The target is a PaaI family thioesterase from Rhizobium sp. TH135: MADLLPFELQPPILGQITLTASPTDDFHNLVGTVHGGWIMTMLDTAMALAAQTTLAAGEACMSHETSAKFVKPVRSNAGPVTITGRVISRGRSLITLDGQVQDQNGKLLAHGTSTCVVMAV

The starting binder is a 119-residue nanobody (VHH): QVQLVESGGGLVQAGGSLRLSCAASGIISSIKRMGWYRQAPGKERELVAGIFSVVPLTYYADSVKGRFTISRDNAKNTVYLQMNSLKPEDTAVYYCAAEIMDDEITTYWGQGTQVTVSS

This is the structural model for those sequences.
């Protein structure tokens, strides 16, 4: 999975993941903008990784719900975007997250939310 | 309470290698991340490398990428920093840190171990 979706990880902190990625030609739609599936995958990846940073040994989590809103088109040749996933609340069994995709000027391109369930393994 | 005991520091010539160890004890089941920080005289403490308890991610400062490797041995509750191709600018006190997150992040620190790289 990671080999198919290259990204650069910025310094992670507990509960927050920041990725930098450039969409490739393989992910554009018919009008030359980046397919929403790529954007959703990057948001989900950042949020899921952020959730996983808050797990202790013997815990796992599974995404229960993930949603996104597309604010502006992402063009395949516009350069790298920054994807941030952030834990909003880490309860005993439930983690809630938000995430965003920004261009290199900090303009919002997409954002989303996710809920992950914590379970013992 | 978490106690961290560092070892492996010392004096080494430029180009040499050292391996730092950090053994964690106490209430270690809540640790979410462990890492290595360093502080050179007159400078702020900086994160060098980090490793999470569950997520298979590691972090390295740009200045050490490709030269340092962080790893963990869960059976021994020990985190290692393999430092290769050492440079004089790597000279610093190296601190092990463990982070726990409830509502807030709490960081536990080791005592520090001196690494000195001579030219």
């Amino acid at each position: 999975m990671a080999d198919l979706l290259p990204f650069e990880l910025q310094p992670p902190i507990l509960g927050q993941i920041t990725l930098t990625a450039s969409p490739t030609d393989d992910f554009h739609n018919l009008v030359g903008t980046v397919h929403g599936g790529w954007i959703m995958t990057m948001l989900d990846t950042a949020m899921a990784l952020a959730a996983q940073t808050t797990l202790a040994a013997g815990e796992a989590c599974m995404s229960h719900e993930t949603s996104a809103k597309f604010v502006k088109p992402v063009r395949s040749n516009a350069g790298p975007v920054t994807i941030t996933g952030r834990v909003i609340s880490r309860g005993r069994s439930l983690i809630t997250l938000d995430g965003q995709v920004q261009d290199q000027n900090g303009k919002l391109l997409a954002h989303g939310t996710s809920t992950c369930v914590v379970m013992a393994v | 309470q978490v106690q961290l005991v560092e070892s492996g520091g010392g004096l080494v010539q430029a180009g040499g290698s050292l391996r730092l160890s950090c053994a964690a004890s106490g209430i270690i089941s809540s640790i979410k991340r462990m890492g290595w920080y360093r502080q050179a005289p007159g400078k702020e403490r900086e994160l060098v490398a980090g490793i999470f308890s569950v997520v298979p991610l590691t972090y390295y400062a740009d200045s050490v990428k490709g030269r340092f490797t962080i790893s963990r041995d869960n059976a021994k509750n020990t985190v290692y920093l393999q430092m290769n191709s050492l440079k004089p600018e790597d000279t610093a006190v190296y601190y092990c840190a463990a982070e726990i997150m409830d509502d807030e992040i709490t960081t536990y620190w080791g005592q520090g171990t001196q690494v000195t790289v001579s030219s």

The site includes a hydrophobic target loop bearing Pro11, Pro12 and Leu14, and a helix bearing Gln52, Thr53 and Thr54 that leads into Leu55, Ala56 and Ala57. Target Glu59 and Arg90 add charge. The nanobody starts with CDR2 across loop and helix, CDR1 by the helix end and CDR3 against target Leu14.

Numbering is sequential along each chain rather than by an antibody scheme, and residues belong to the binder unless marked as the target's. All structures are predictions, and the outcomes drawn from them are computed rather than measured.

## Mutant 1: position 53

Glutamine in place of Ser53 in CDR2 ranks higher than the starting design and becomes the running best. Serine only grazes target Leu55 and Ala57, whereas glutamine rests against target Ala56 and Ala57, probably thanks to its longer reach.

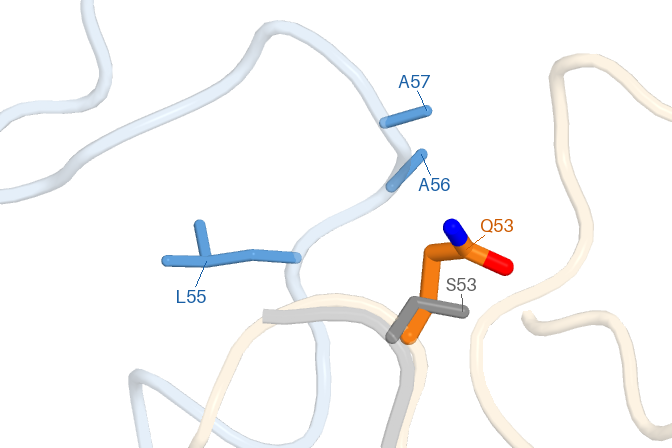
Glutamine (orange) in place of Ser53 (gray), with target Leu55, Ala56 and Ala57 (blue). Only one of the repeated predictions is pictured each time, with dashes for its possible hydrogen bonds; some don't hold up in repeat predictions, and the text doesn't count them.

## Mutant 2: position 52

Aspartate in place of Phe52 in CDR2 is predicted to be strongly deleterious. The phenyl ring lies against target Pro12, Ile13, Leu14 and Thr53, a largely nonpolar patch likely to disfavor a carboxylate. The mutant cannot be placed reliably on the target, so its contacts are unknown. Phe52 stays.

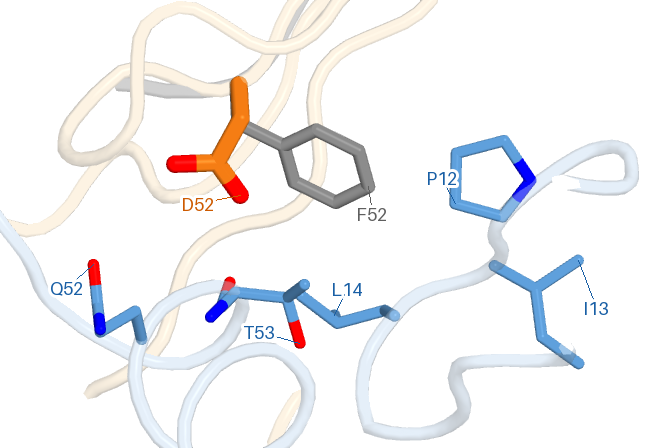
Aspartate in place of Phe52, overlaid on the earlier pose beside target Pro12, Ile13, Leu14 and Thr53.

## Mutant 3: position 55

Threonine in place of Val55 in CDR2 underperforms in silico and is dropped. Valine touches target Gln52 and Thr53. Threonine hydrogen-bonds to the former but loses the latter, while Phe52 loses target Ile13. The new bond apparently does not repay the lost packing.

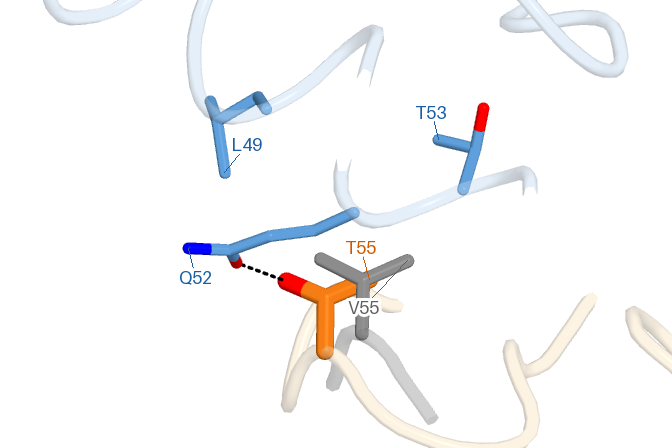
Threonine in place of Val55, near target Leu49, Gln52 and Thr53.

## Mutant 4: position 33

With serine in place of Arg33 in CDR1, the nanobody is expected to be a weaker binder. Arginine hydrogen-bonds to the backbone of target Pro12. Serine seems too short to do so and merely brushes target Leu14. Arg33 is retained.

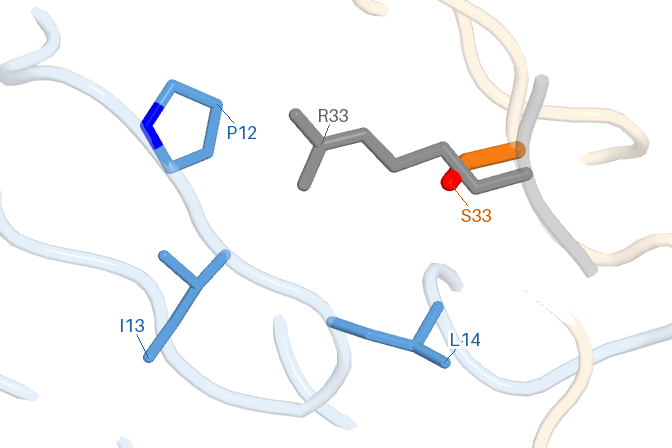
Serine in place of Arg33, near target Pro12, Ile13 and Leu14.

## Mutant 5: position 52

Leucine in place of Phe52 ranks far lower and is discarded. No dependable pose emerges to compare with the ring's contacts on the target loop and helix. Since leucine is also nonpolar, hydrophobicity alone seems insufficient; the ring's size and flat face may matter.

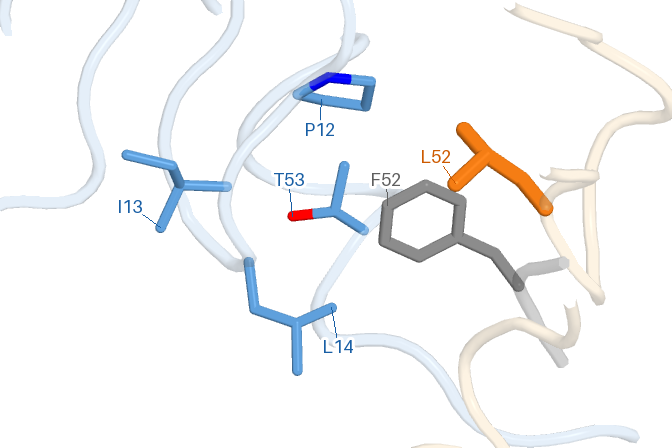
Leucine in place of Phe52, with target Pro12, Ile13, Leu14 and Thr53.

## Mutant 6: positions 29, 30 and 32

Aspartate in place of Ser29, arginine in place of Ser30 and alanine in place of Lys32, all in CDR1, together rank far higher, giving a new running best.

Position 29 remains peripheral. Arg30 forms a salt bridge with target Glu59 that serine could not, though it approaches the positive target Arg90. Lys32 also sat near that charge, touching target Leu14, Thr54, Leu55 and Ala56 and hydrogen-bonding to the threonine's backbone; alanine keeps only the packing on target Thr54. In CDR3, Met101 now reaches target Val87, and Asp103 hydrogen-bonds to target Ser89. The salt bridge and the removal of lysine may both help, but neither effect is isolated.

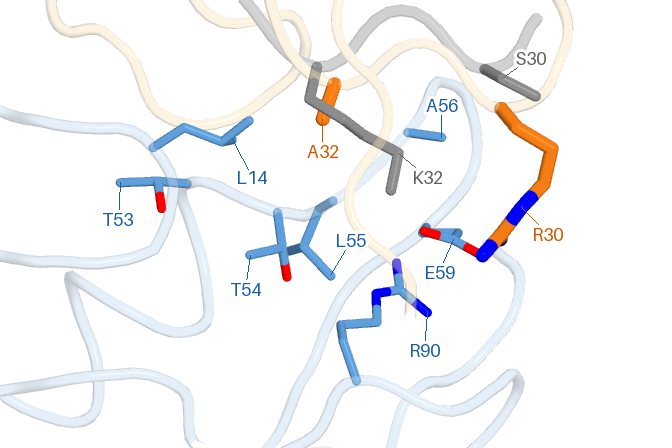
Alanine in place of Lys32 and arginine in place of Ser30, with target Thr54, Glu59 and Arg90.

## Mutant 7: position 55

Tyrosine in place of Val55 is predicted to be deleterious, so valine stays. The ring keeps valine's partners and adds target Pro12, Ile17 and Leu49, but Val54 loses target Ala56 and Leu57 loses target Leu9. Its bulk may displace its CDR2 neighbors.

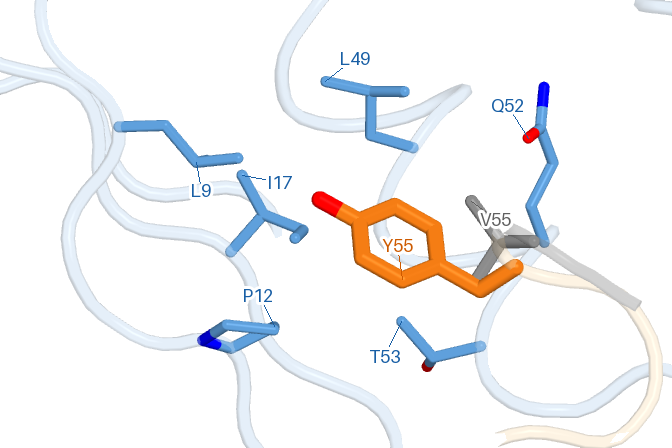
Tyrosine in place of Val55, among target Pro12, Ile17, Leu49, Gln52 and Thr53.

## Mutant 8: position 105

Phenylalanine in place of Ile105 in CDR3 is predicted to be roughly neutral and is not adopted. Both side chains lean on target Leu14, so the ring finds no new partner. Asp103 loses its hydrogen bond to target Ser89, with little apparent net effect.

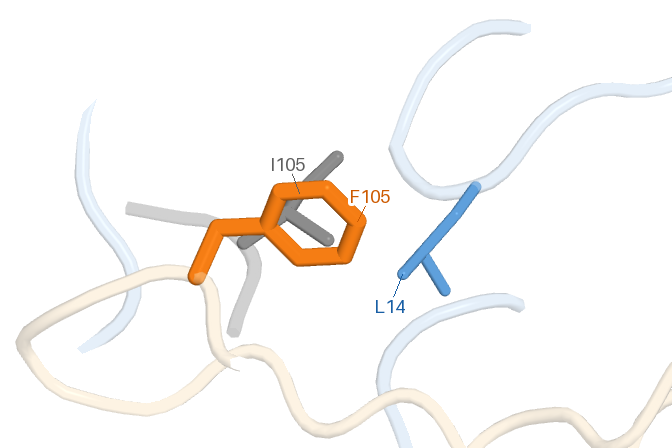
Phenylalanine in place of Ile105, beside target Leu14.

## Mutant 9: position 31

Tyrosine in place of Ile31 in CDR1 ranks about level with the running best, which stands. Either residue only skims target Leu55, Ala56 and Ala57, suggesting that this position contributes little directly.

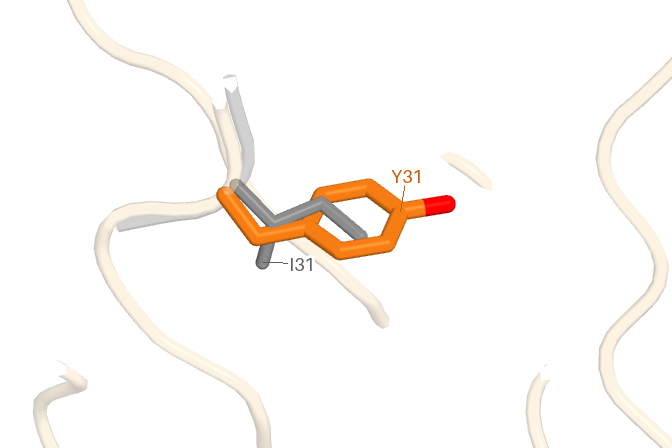
Tyrosine in place of Ile31, with no target residue close enough to draw.

## Mutant 10: positions 31, 53 and 55

Combining tryptophan in place of Ile31, leucine in place of Gln53 and asparagine in place of Val55 is expected to give a much weaker binder. None is kept.

Position 31 stays marginal, while Leu53 has no lasting contact to replace glutamine's with target Ala56 and Ala57. Asn55, like threonine earlier, hydrogen-bonds to target Gln52 but loses target Thr53. The Arg30 salt bridge and Asp103 hydrogen bond also disappear, so the cost may have several sources.

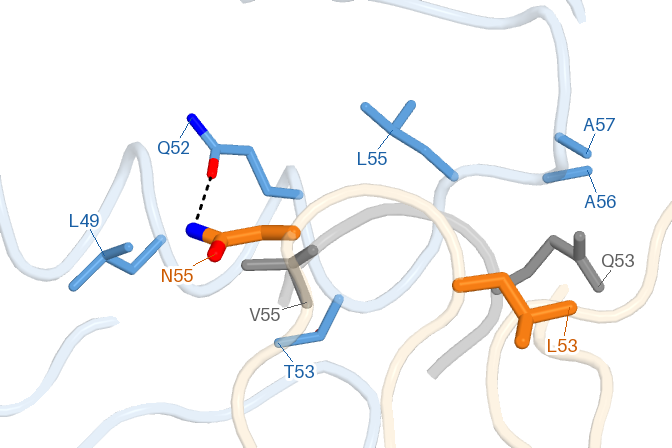
Asparagine in place of Val55 and leucine in place of Gln53, with target Gln52, Thr53, Ala56 and Ala57.

## Mutant 11: positions 59 and 101

With valine in place of Tyr59 in CDR2 and glycine in place of Met101 in CDR3, the mutant outperforms the running best in silico and replaces it.

Tyrosine touched target Pro11; valine touches target Pro12 as well. Glycine gives up methionine's packing on target Leu14, Gly15, Thr54 and Val87, but its backbone hydrogen-bonds to target Arg90, perhaps because the loop bends more freely. Asp103 loses its bond to target Ser89, and Arg30 nears another positive charge, target Arg92. Either mutation could account for the gain.

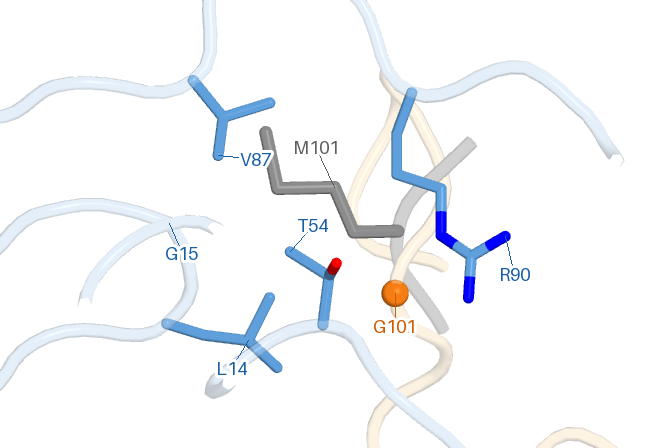
Glycine in place of Met101, with target Leu14, Gly15, Thr54, Val87 and Arg90.

## Mutant 12: positions 54, 101 and 103

Alanine in place of Val54, serine in place of Gly101 and arginine in place of Asp103 together rank lower and are set aside.

In CDR2, the shorter Ala54 keeps target Leu55 but loses target Ala56. Ser101 preserves the backbone bond and adds contact with target Leu14 and Thr54. Asp103 had been hydrogen-bonding to the backbone of target Arg90, a residue that Arg103 hardly reaches. Lost contacts or charge repulsion could be responsible.

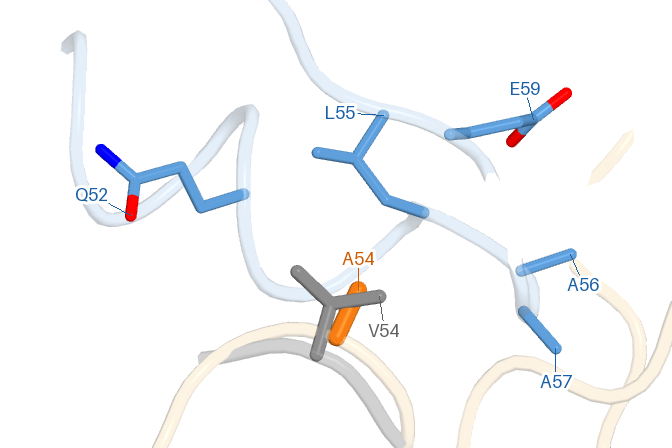
Alanine in place of Val54, near target Leu55, Ala56 and Ala57.

## Mutant 13: positions 30, 52 and 103

A mutant with isoleucine in place of Arg30, leucine in place of Phe52 and asparagine in place of Asp103 underperforms severely in silico and is dropped.

Ile30 removes a positive charge near target Arg90 and Arg92, and Asn103 preserves aspartate's hydrogen bond. Leu52, however, loses target Leu14, while Val55 loses target Thr53 and Val59 loses target Pro12. Leu52 is the likeliest cause, since it ranks far lower on its own.

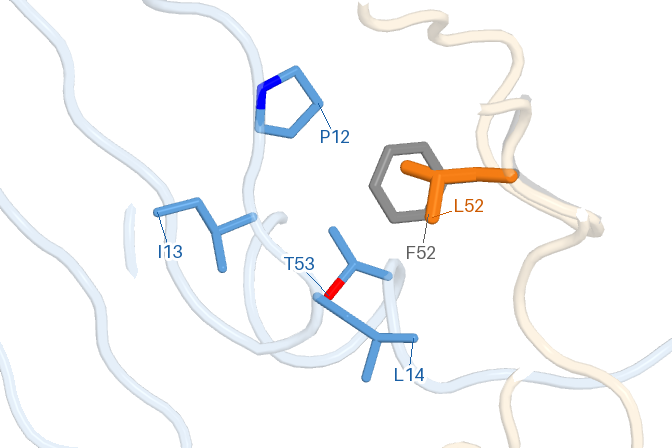
Leucine in place of Phe52, beside target Pro12, Ile13, Leu14 and Thr53.

## Mutant 14: positions 32, 53 and 101

Lysine in place of Ala32, alanine in place of Gln53 and methionine in place of Gly101 are jointly predicted to be deleterious, leaving the running best unchanged.

Lys32 regains its bond to the backbone of target Thr54 and forms a salt bridge with target Glu59, but again approaches target Arg90. Ala53 loses target Ala57, and Val59 loses target Pro11. Met101 settles on target Leu14 and Thr54, while both CDR3 hydrogen bonds to target Arg90 vanish. These losses seem to outweigh the added contacts.

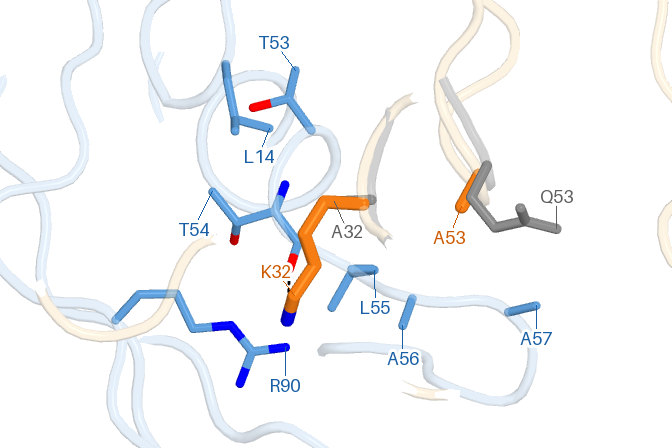
Lysine in place of Ala32 and alanine in place of Gln53, with target Thr54, Ala56, Ala57 and Arg90.

## Mutant 15: positions 52, 99 and 103

With isoleucine in place of Phe52 and serine in place of both Glu99 and Asp103, the nanobody is expected to be a far weaker binder and is not kept.

In CDR3, position 99 still only grazes target Leu14, and Ser103 maintains the bond to target Arg90. Ile52 loses target Pro12 and Leu14, keeping only target Thr53, which Val55 no longer touches. The missing ring is again the probable cause, though it is not isolated here.

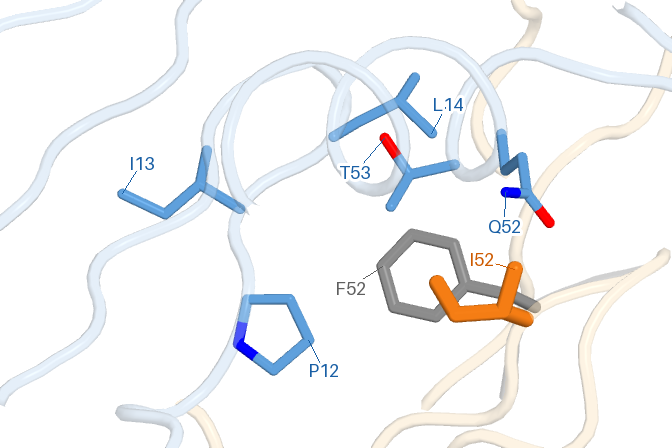
Isoleucine in place of Phe52, with target Pro12, Leu14 and Thr53.

## Mutant 16: positions 30 and 58

Valine in place of both Arg30 and Thr58 is predicted to be about neutral, and neither mutation is adopted. Val30 avoids the like charges of target Arg90 and Arg92 but scarcely meets target Ala56. Position 58 in CDR2 stays at the fringe of target Pro12. Arg30 thus appears dispensable in this background.

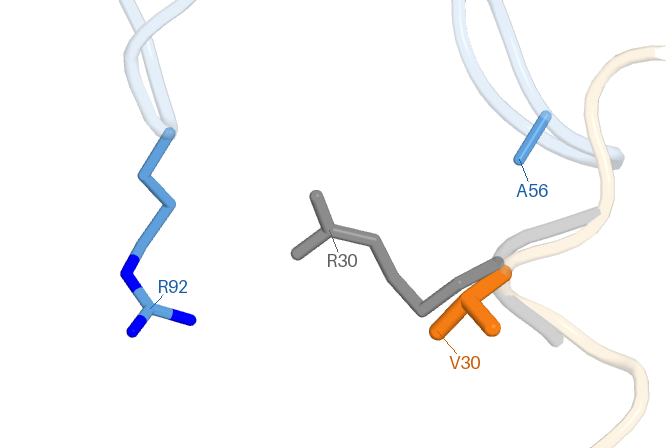
Valine in place of Arg30, near target Ala56 and Arg92.

## What this target wants

Mutant 11 is the overall best, ranking far higher than the start with a confidently predicted interface. It carries Asp29, Arg30, Ala32, Gln53, Val59 and Gly101.

Its sequence is: QVQLVESGGGLVQAGGSLRLSCAASGIIDRIARMGWYRQAPGKERELVAGIFQVVPLTVYADSVKGRFTISRDNAKNTVYLQMNSLKPEDTAVYYCAAEIGDDEITTYWGQGTQVTVSS

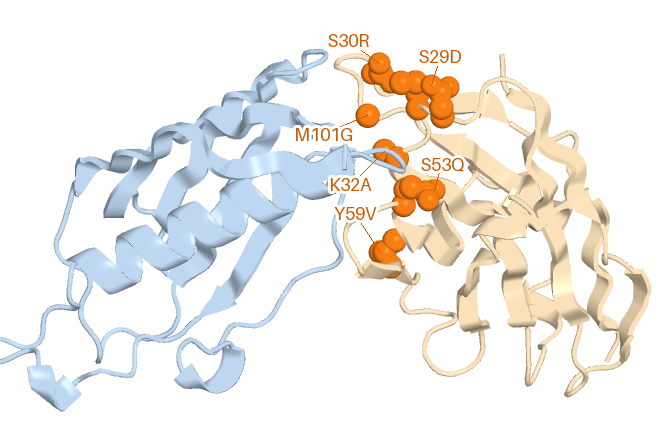
The final complex, with the target pale blue, the binder pale orange and side chains that differ from the start as orange spheres.

The predictions favor an interface carried by CDR2. Phe52 lays an aromatic ring against target Pro12, Leu14 and Thr53, Gln53 has the length to reach target Ala56 and Ala57, and compact, nonpolar Val55 fits the helix. In CDR1, they prefer the long hydrogen-bond donor Arg33 to serine.

Less certainly, because the evidence comes from combined mutations, they favor small residues at 32 and 101, valines at 54 and 59, and CDR3 hydrogen bonds to target Arg90. They disfavor aspartate or aliphatic residues at 52 most strongly, and also polar or bulky residues at 55. Adding an aromatic ring at 31 or 105 brings no predicted gain.